The target was a DUF6869 domain-containing protein from Lysobacter, possibly just one domain of it.

Target sequence: MFVLRPVDFETMWQFVTAVLARKPPGHVLGYLAAGPLEDMIACFGDYFIERIEHTARRDPAFRDLLHGVWKNATPDALWERVKAARGPEPECGDGLDVRPEP

Starting minibinder: MSPEELRRAIQEAFEEAVRNGKPELFGRALIRIAQEEDNSLKVLLFAIDTALEGLRKGKDPKVVNRAIQLLFDTFRELMRQNAKEIRQ

In silico complex, binder last:
């Protein structure tokens, strides 16, 4: 490839994690999640899933990033692991009491 | 090129894109620079650092945010090209 060289798997991981580590604004994290990270999972999730699980256990910011990822073409078995790794979405209102009582 | 020359080239491309209101100029320059570099990751990370600093300094967010989106779209295309070359 004379114009651009393809990126290897390690470069994919390193780019995403390095961008996250820079603590960018939330909208940039949205671009990162719904773009590069989502594509990595859909196309190469078998390769990355164990790292995704390990990193999500250790890093709340990575768990939050995973909540910006859509299933798209990700196989069901992989997607279940991604959902388990990032945790459930917060309840409606995220701790806000939607019941007027008690 | 040296790390300092690389950073300067990327910064100059970013400033030109912002000055002209044309975020695509940044992406085109990054492609040219990446063709000369053995390490695409280094180019991409200098580029994101430059764009994030632009946001922090209050550069036109319409242009800078679009430049970031285009950078990520380029990275996605590079990943897709890896998939095509591995798969039939």
């Amino acid at each position: 490839m004379f114009v651009l060289r393809p990126v290897d798997f390690e470069t994919m991981w390193q780019f995403v994690t390095a961008v996250l580590a820079r603590k960018p604004p939330g909208h940039v994290l949205g671009y990162l999640a719904a773009g590069p990270l989502e594509d990595m999972i859909a196309c190469f999730g078998d390769y990355f899933i164990e790292r995704i699980e390990h990193t999500a256990r250790r890093d709340p910011a990575f768990r939050d990033l995973l909540h910006g990822v859509w299933k798209n073409a990700t196989p069901d078995a992989l997607w279940e692991r991604v959902k388990a790794a990032r945790g459930p979405e917060p309840e409606c209102g995220d701790g806000l009491d939607v019941r007027p009582e008690p | 090129m040296s790390p300092e020359e690389l950073r300067r080239a990327i910064q100059e491309a970013f400033e030109e894109a912002v000055r002209n209101g044309k975020p695509e100029l940044f992406g085109r320059a990054l492609i040219r620079i990446a063709q000369e570099e053995d390490n695409s990751l280094k180019v991409l990370l200098f580029a994101i650092d430059t764009a994030l600093e632009g946001l922090r300094k209050g550069k036109d967010p319409k242009v800078v945010n679009r430049a970031i989106q285009l950078l990520f779209d380029t990275f996605r295309e590079l990943m897709r090209q890896n998939a095509k070359e591995i798969r039939q």

The target's site was a largely hydrophobic helical surface around M12, F15, V28, Y31 and P36, with charges at R22 and D39 and an N-terminal loop including L4 to V7. The binder met it mainly with helices 3 and 4. All structures and changes in binding were computed, and none was checked by experiment. Each step modified the working design, the best one up to that point.

## Step 1: Position 40

Against the target, the variant with S to P at position 40 was predicted to perform on par with the working design. In helix 3, serine had grazed target R5, and proline only brushed target V7. This peripheral position seemed to tolerate the rigid ring, but serine stayed.

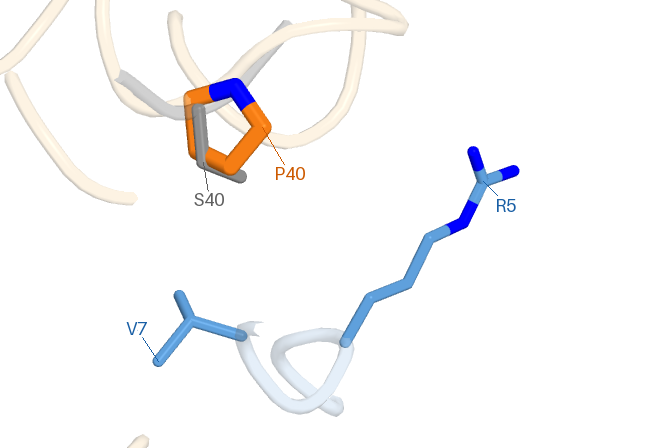
S to P at binder position 40, with the old side chain gray, the new one orange, and target R5 and V7 blue. Here and below, any dashes link polar atoms that lie close in one sampled model; the discussion ignores those that don't recur across predictions.

## Step 2: Position 65

Modelled binding after N to D at position 65 moved neither up nor down. From helix 4, either side chain hydrogen-bonded to target H27, so the added charge apparently offered nothing more. The substitution was not kept.

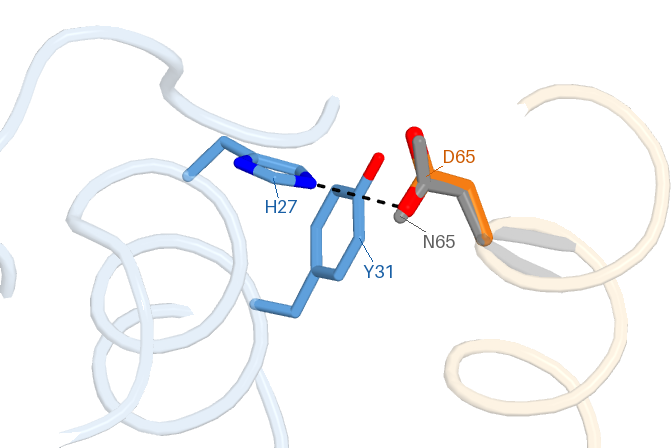
N to D at binder position 65, beside target H27 and Y31.

## Step 3: Positions 38, 45 and 52

After D to E at position 38, L to F at position 45 and L to Y at position 52, the binder was expected to bind far more loosely. Binder D38, in a loop, had skimmed target R5. On helix 3, L45 had rested against target F15, A18 and R22, and L52 against target P24 and V28. The aromatic rings may have crowded that face, but the variant could not be placed reliably, leaving the cause open. It was dropped.

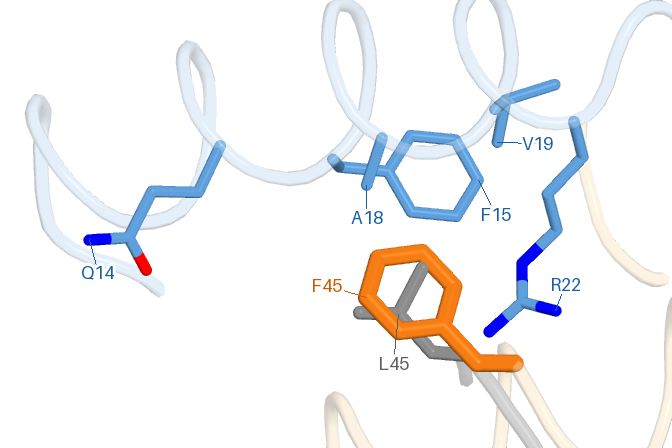
L to F at binder position 45, with target F15, A18 and R22.

## Step 4: Positions 68, 72 and 87

The variant with I to M at position 68, F to W at position 72 and R to K at position 87, all on helix 4, was predicted to perform far worse than the working design. Position 68 still met target V28, and position 87 had no lasting contact either way. Binder F72 had nestled among target F15, V28, Y31, L32 and P36. Tryptophan left V28, Y31 and L32, reaching target G35 and hydrogen-bonding to target D39. The binder shifted, and its L41 and L45 came off target F15. An oversized ring was the likeliest cause, though it was not tested alone. None was retained.

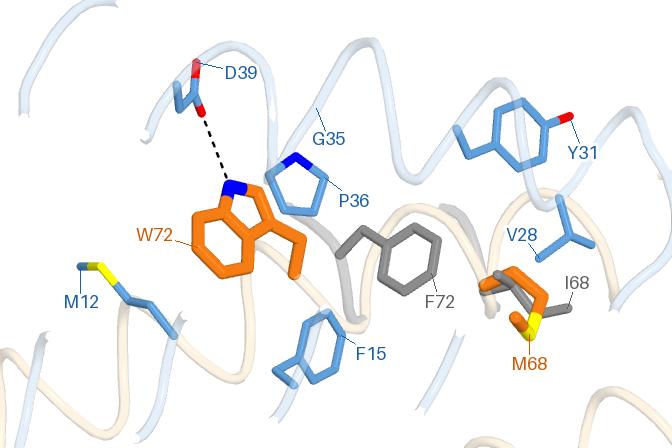
F to W at binder position 72 and I to M at position 68, with target F15, V28, Y31 and D39.

## Step 5: Position 38

Per the model, D to W at position 38 left binding level. Where aspartate had hardly reached target R5, tryptophan lay against it and made a backbone hydrogen bond, while binder L71 lost target F15. These changes may have cancelled, and the working design stood.

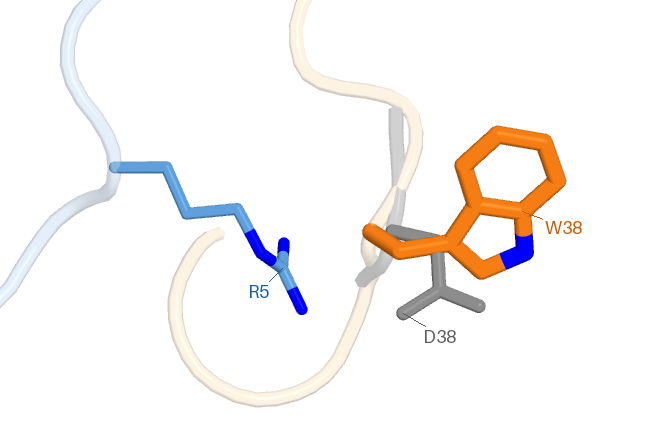
D to W at binder position 38, beside target R5.

## Step 6: Position 82

After N to E at position 82, the binder was expected to bind as before. This helix 4 residue kept target M12 and traded a hydrogen bond to the target's V7 backbone for packing against P6 and V7. The apparently even exchange was not carried forward.

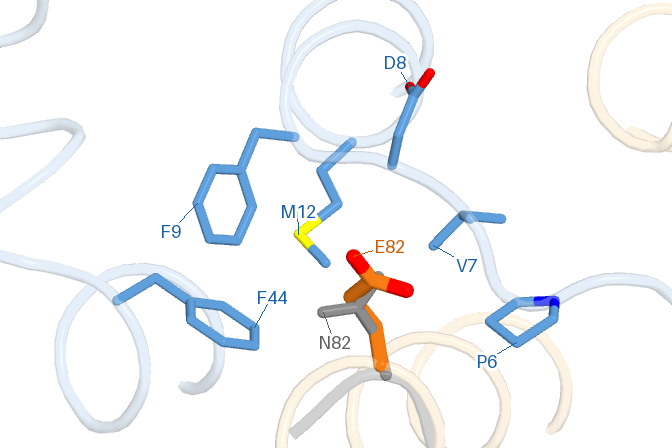
N to E at binder position 82, with target P6, V7 and M12.

## Step 7: Position 75

The variant with F to Y at position 75 was predicted to perform worse than the working design. From helix 4, phenylalanine had touched target V7, M12, F15 and P36; tyrosine held only F15 and P36. Binder L78 also lost target L4 and V7. A hydroxyl is costly to bury without a partner, which probably made it a poor fit in this greasy patch. Phenylalanine stayed.

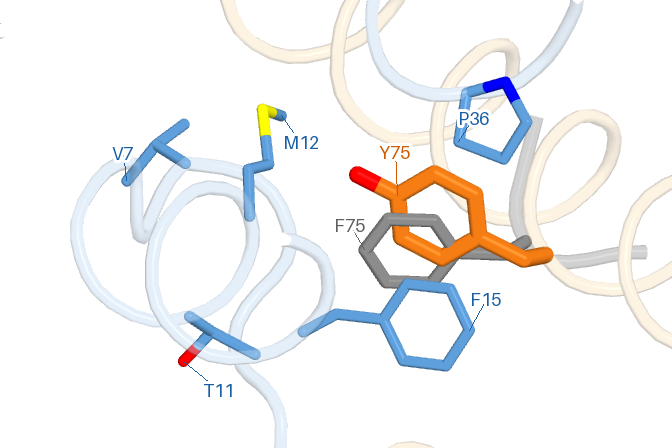
F to Y at binder position 75, among target V7, M12, F15 and P36.

## Step 8: Positions 49, 52 and 78

Computed binding after D to L at position 49, L to W at position 52 and L to W at position 78 fell sharply. Leucine could not replace binder D49's salt bridge to target R22, and the tryptophans added bulk where leucines had fitted against target P24 and V28, and L4 and V7, respectively. No trustworthy complex emerged to separate these effects, and the set was discarded.

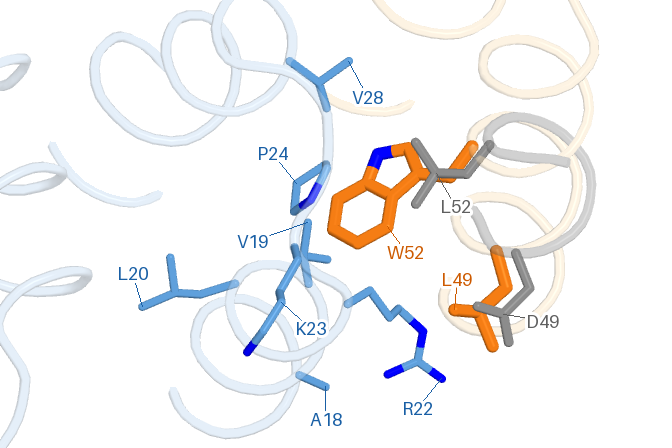
L to W at binder position 52 and D to L at position 49, laid onto the earlier design's pose near target R22, P24 and V28.

## Step 9: Position 83

After A to F at position 83, predicted binding was much as before. Alanine on helix 4 already touched target F44, and the ring added target C43 without evident benefit. It was not adopted.

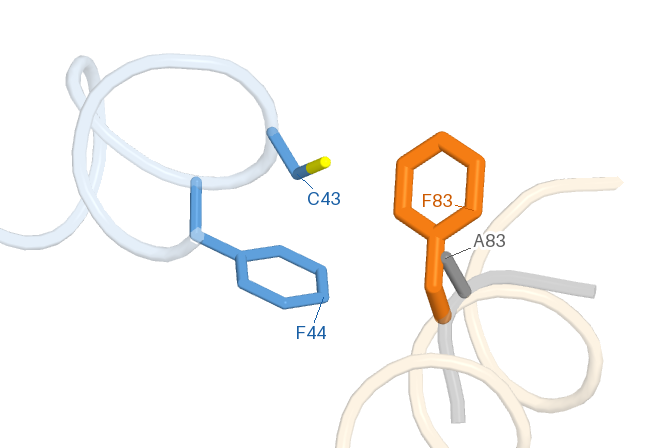
A to F at binder position 83, with target C43 and F44.

## Step 10: Positions 39, 41 and 49

The variant with N to D at position 39, L to M at position 41 and D to N at position 49 performed far worse in the prediction. Loop position 39 made no stable contact either way, and methionine kept target T11 and F15 but lost Q14. Neutral asparagine at position 49 gave up the salt bridge and scarcely reached target R22. That lost charge pair was a plausible, unisolated cause. The working design was unchanged.

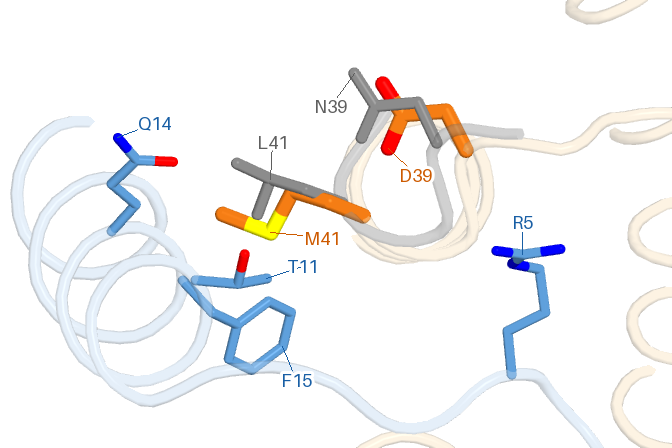
L to M at binder position 41 and N to D at position 39, with target R5, T11, Q14 and F15.

## Step 11: Positions 38, 81 and 82

Per the model, binding after D to S at position 38, Q to N at position 81 and N to Q at position 82 moved upward. Position 38 remained marginal against target R5. On helix 4, position 81 went from grazing target L4 to hydrogen-bonding with its backbone and packing against target P6. The longer glutamine at position 82 surrendered the bond to target V7 but added target P6, F9 and F44 to M12. A closer fit along the target's loop probably helped, though no single substitution could be credited. All three entered the working design.

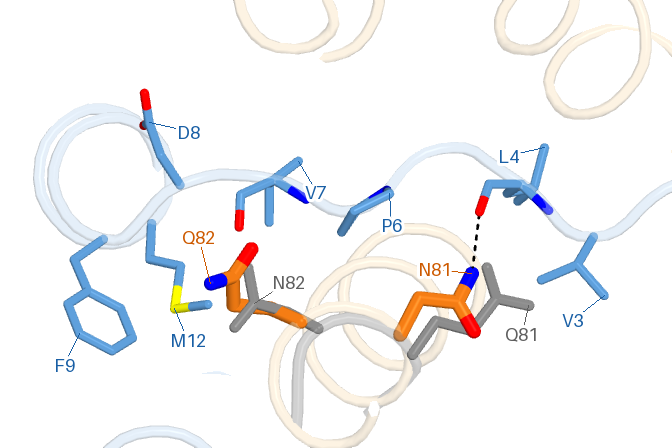
N to Q at binder position 82 and Q to N at position 81, with target L4, P6, F9 and M12.

## Step 12: Position 78

After L to Y at position 78, the binder was expected to bind more loosely. Leucine on helix 4 had sat against target L4 and V7, whereas tyrosine found no steady partner. Binder N81 and Q82 lost target P6, and binder E37 lost its backbone hydrogen bond to target R5, suggesting that the stiff ring unsettled the target's loop. Tyrosine was rejected.

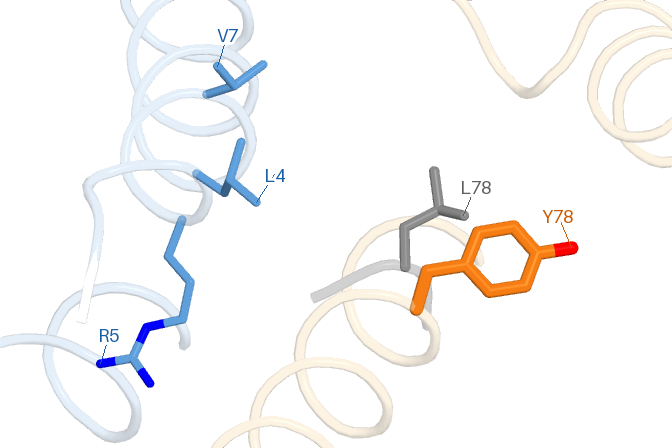
L to Y at binder position 78, with target L4, R5 and V7.

## Step 13: Position 81

The variant with N to E at position 81 was predicted to match the working design. Glutamate kept target P6 and replaced the hydrogen bond to target L4's backbone with packing against that residue, seemingly a fair trade. Asparagine remained.

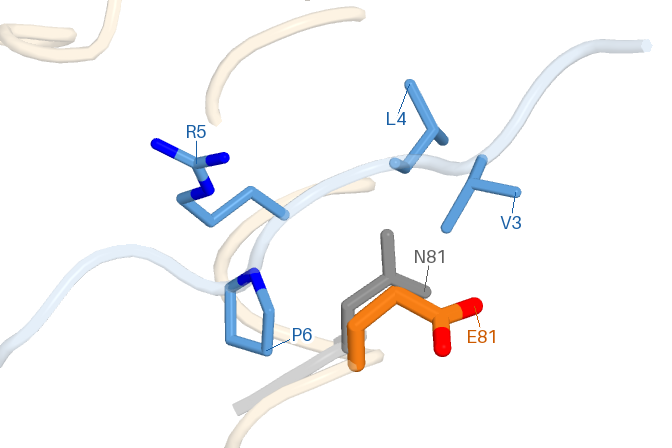
N to E at binder position 81, near target L4 and P6.

## Step 14: Positions 31, 75 and 83

Modelled binding after I to V at position 31, F to Y at position 75 and A to F at position 83 moved downward. The shorter valine on helix 2 lost target L4, tyrosine lost target M12 and V16, and position 83 moved from target F44 to M12 as the binder shifted. Tyrosine was the main suspect, since alone it had been unfavorable earlier, while phenylalanine at position 83 had been neutral. Nothing was kept.

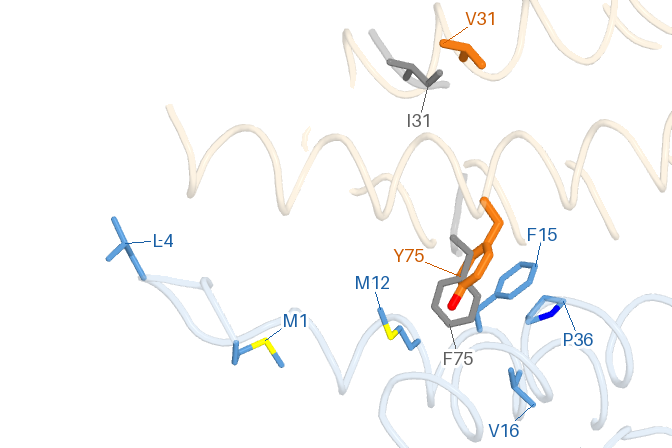
F to Y at binder position 75 and I to V at position 31, with target L4, M12, F15 and V16.

## Step 15: Positions 44, 55 and 83

After L to P at position 44, L to I at position 55 and A to M at position 83, the binder was expected to bind about as before. Proline often disrupts helices, yet here in helix 3 it still met target F15. Position 55, on the same helix, firmed up a glancing contact with target P25, and methionine reached target C43 as well as F44. Gains and losses elsewhere may have balanced, and the set was left behind.

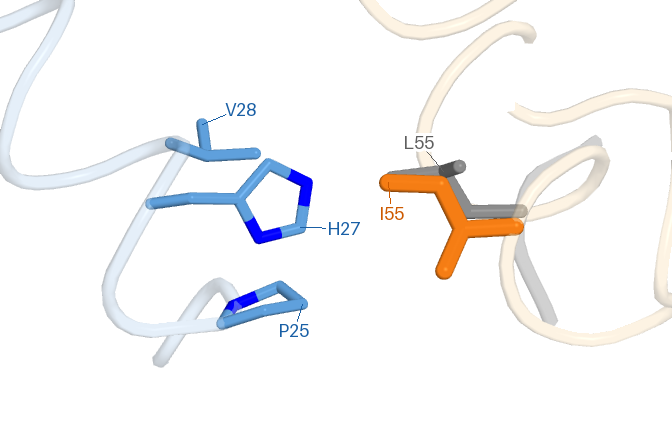
L to I at binder position 55, with target P25, H27 and V28.

## Step 16: Position 78

The variant with L to M at position 78 was predicted to perform better than the working design. Methionine preserved the packing against target L4 and V7, and its backbone now hydrogen-bonded to the backbone of V7. A flexible, unbranched hydrophobic chain may have let the loop settle in a way that tyrosine had not. This became the working design.

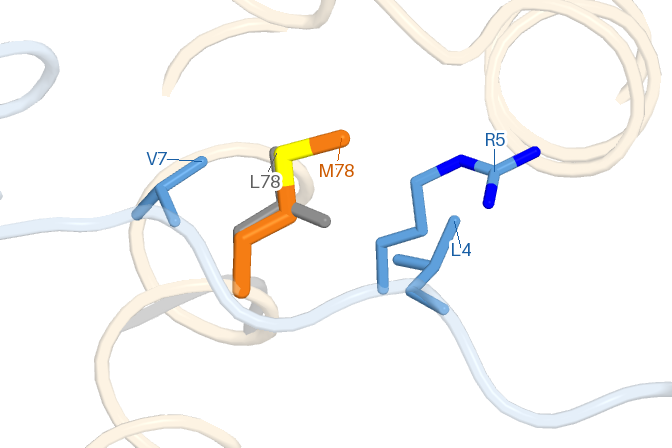
L to M at binder position 78, with target L4, R5 and V7.

## Step 17: Positions 45, 78 and 85

Computed binding after L to A at position 45, M to K at position 78 and E to R at position 85 dropped steeply. Alanine lost target F15, as did binder I48. Lysine hydrogen-bonded to the target backbone at F2 and R5 and touched V3 and V7, but lost L4. Position 85, on helix 4, still only skimmed target P6. The new polar bonds apparently could not repay the lost hydrophobic packing, although the substitutions were not tested separately. None was kept.

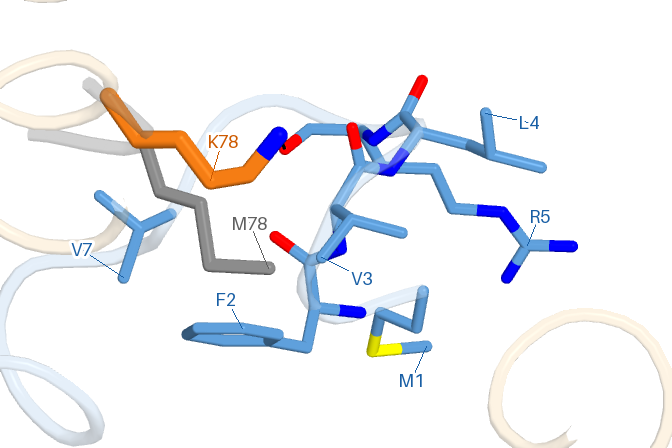
M to K at binder position 78, with target F2, V3, L4, R5 and V7.

The best design came from step 16 and was predicted to bind far better than the start. It carried D to S at position 38, L to M at position 78, Q to N at position 81 and N to Q at position 82.

Final sequence: MSPEELRRAIQEAFEEAVRNGKPELFGRALIRIAQEESNSLKVLLFAIDTALEGLRKGKDPKVVNRAIQLLFDTFREMMRNQAKEIRQ

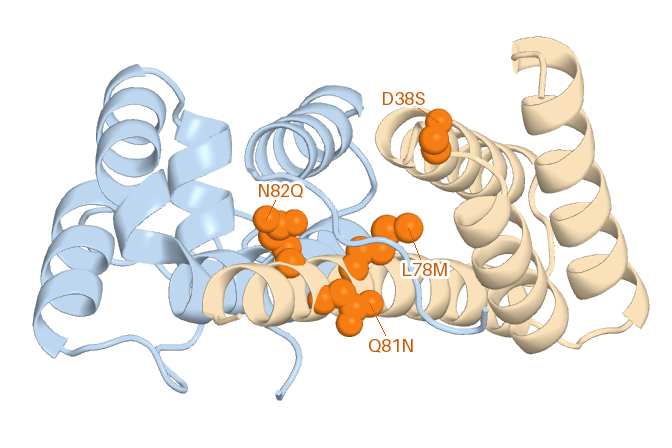
The final complex, with the target pale blue, the binder pale orange, and side chains that differ from the start as orange spheres.

The predictions favored a close-fitting hydrophobic center: phenylalanines at binder positions 72 and 75, supported by aliphatic residues at 41, 45, 48 and 52, over the target surface around F15 and V28. Beside it, an acid at binder position 49 paired with target R22, and binder R76, never varied, paired with target D39. Both predicted gains involved the target's N-terminal loop, where the favored binder offered a flexible methionine at position 78 and the amides N81 and Q82. Binder positions 38, 40, 65 and 83 tolerated single substitutions without benefit. The predictions argued most directly against tyrosine at 75 or 78. Less certainly, because those substitutions came in groups, they disfavored larger aromatics at 45, 52, 72 and 78, alanine at 45, lysine at 78, and removing the charge at 49.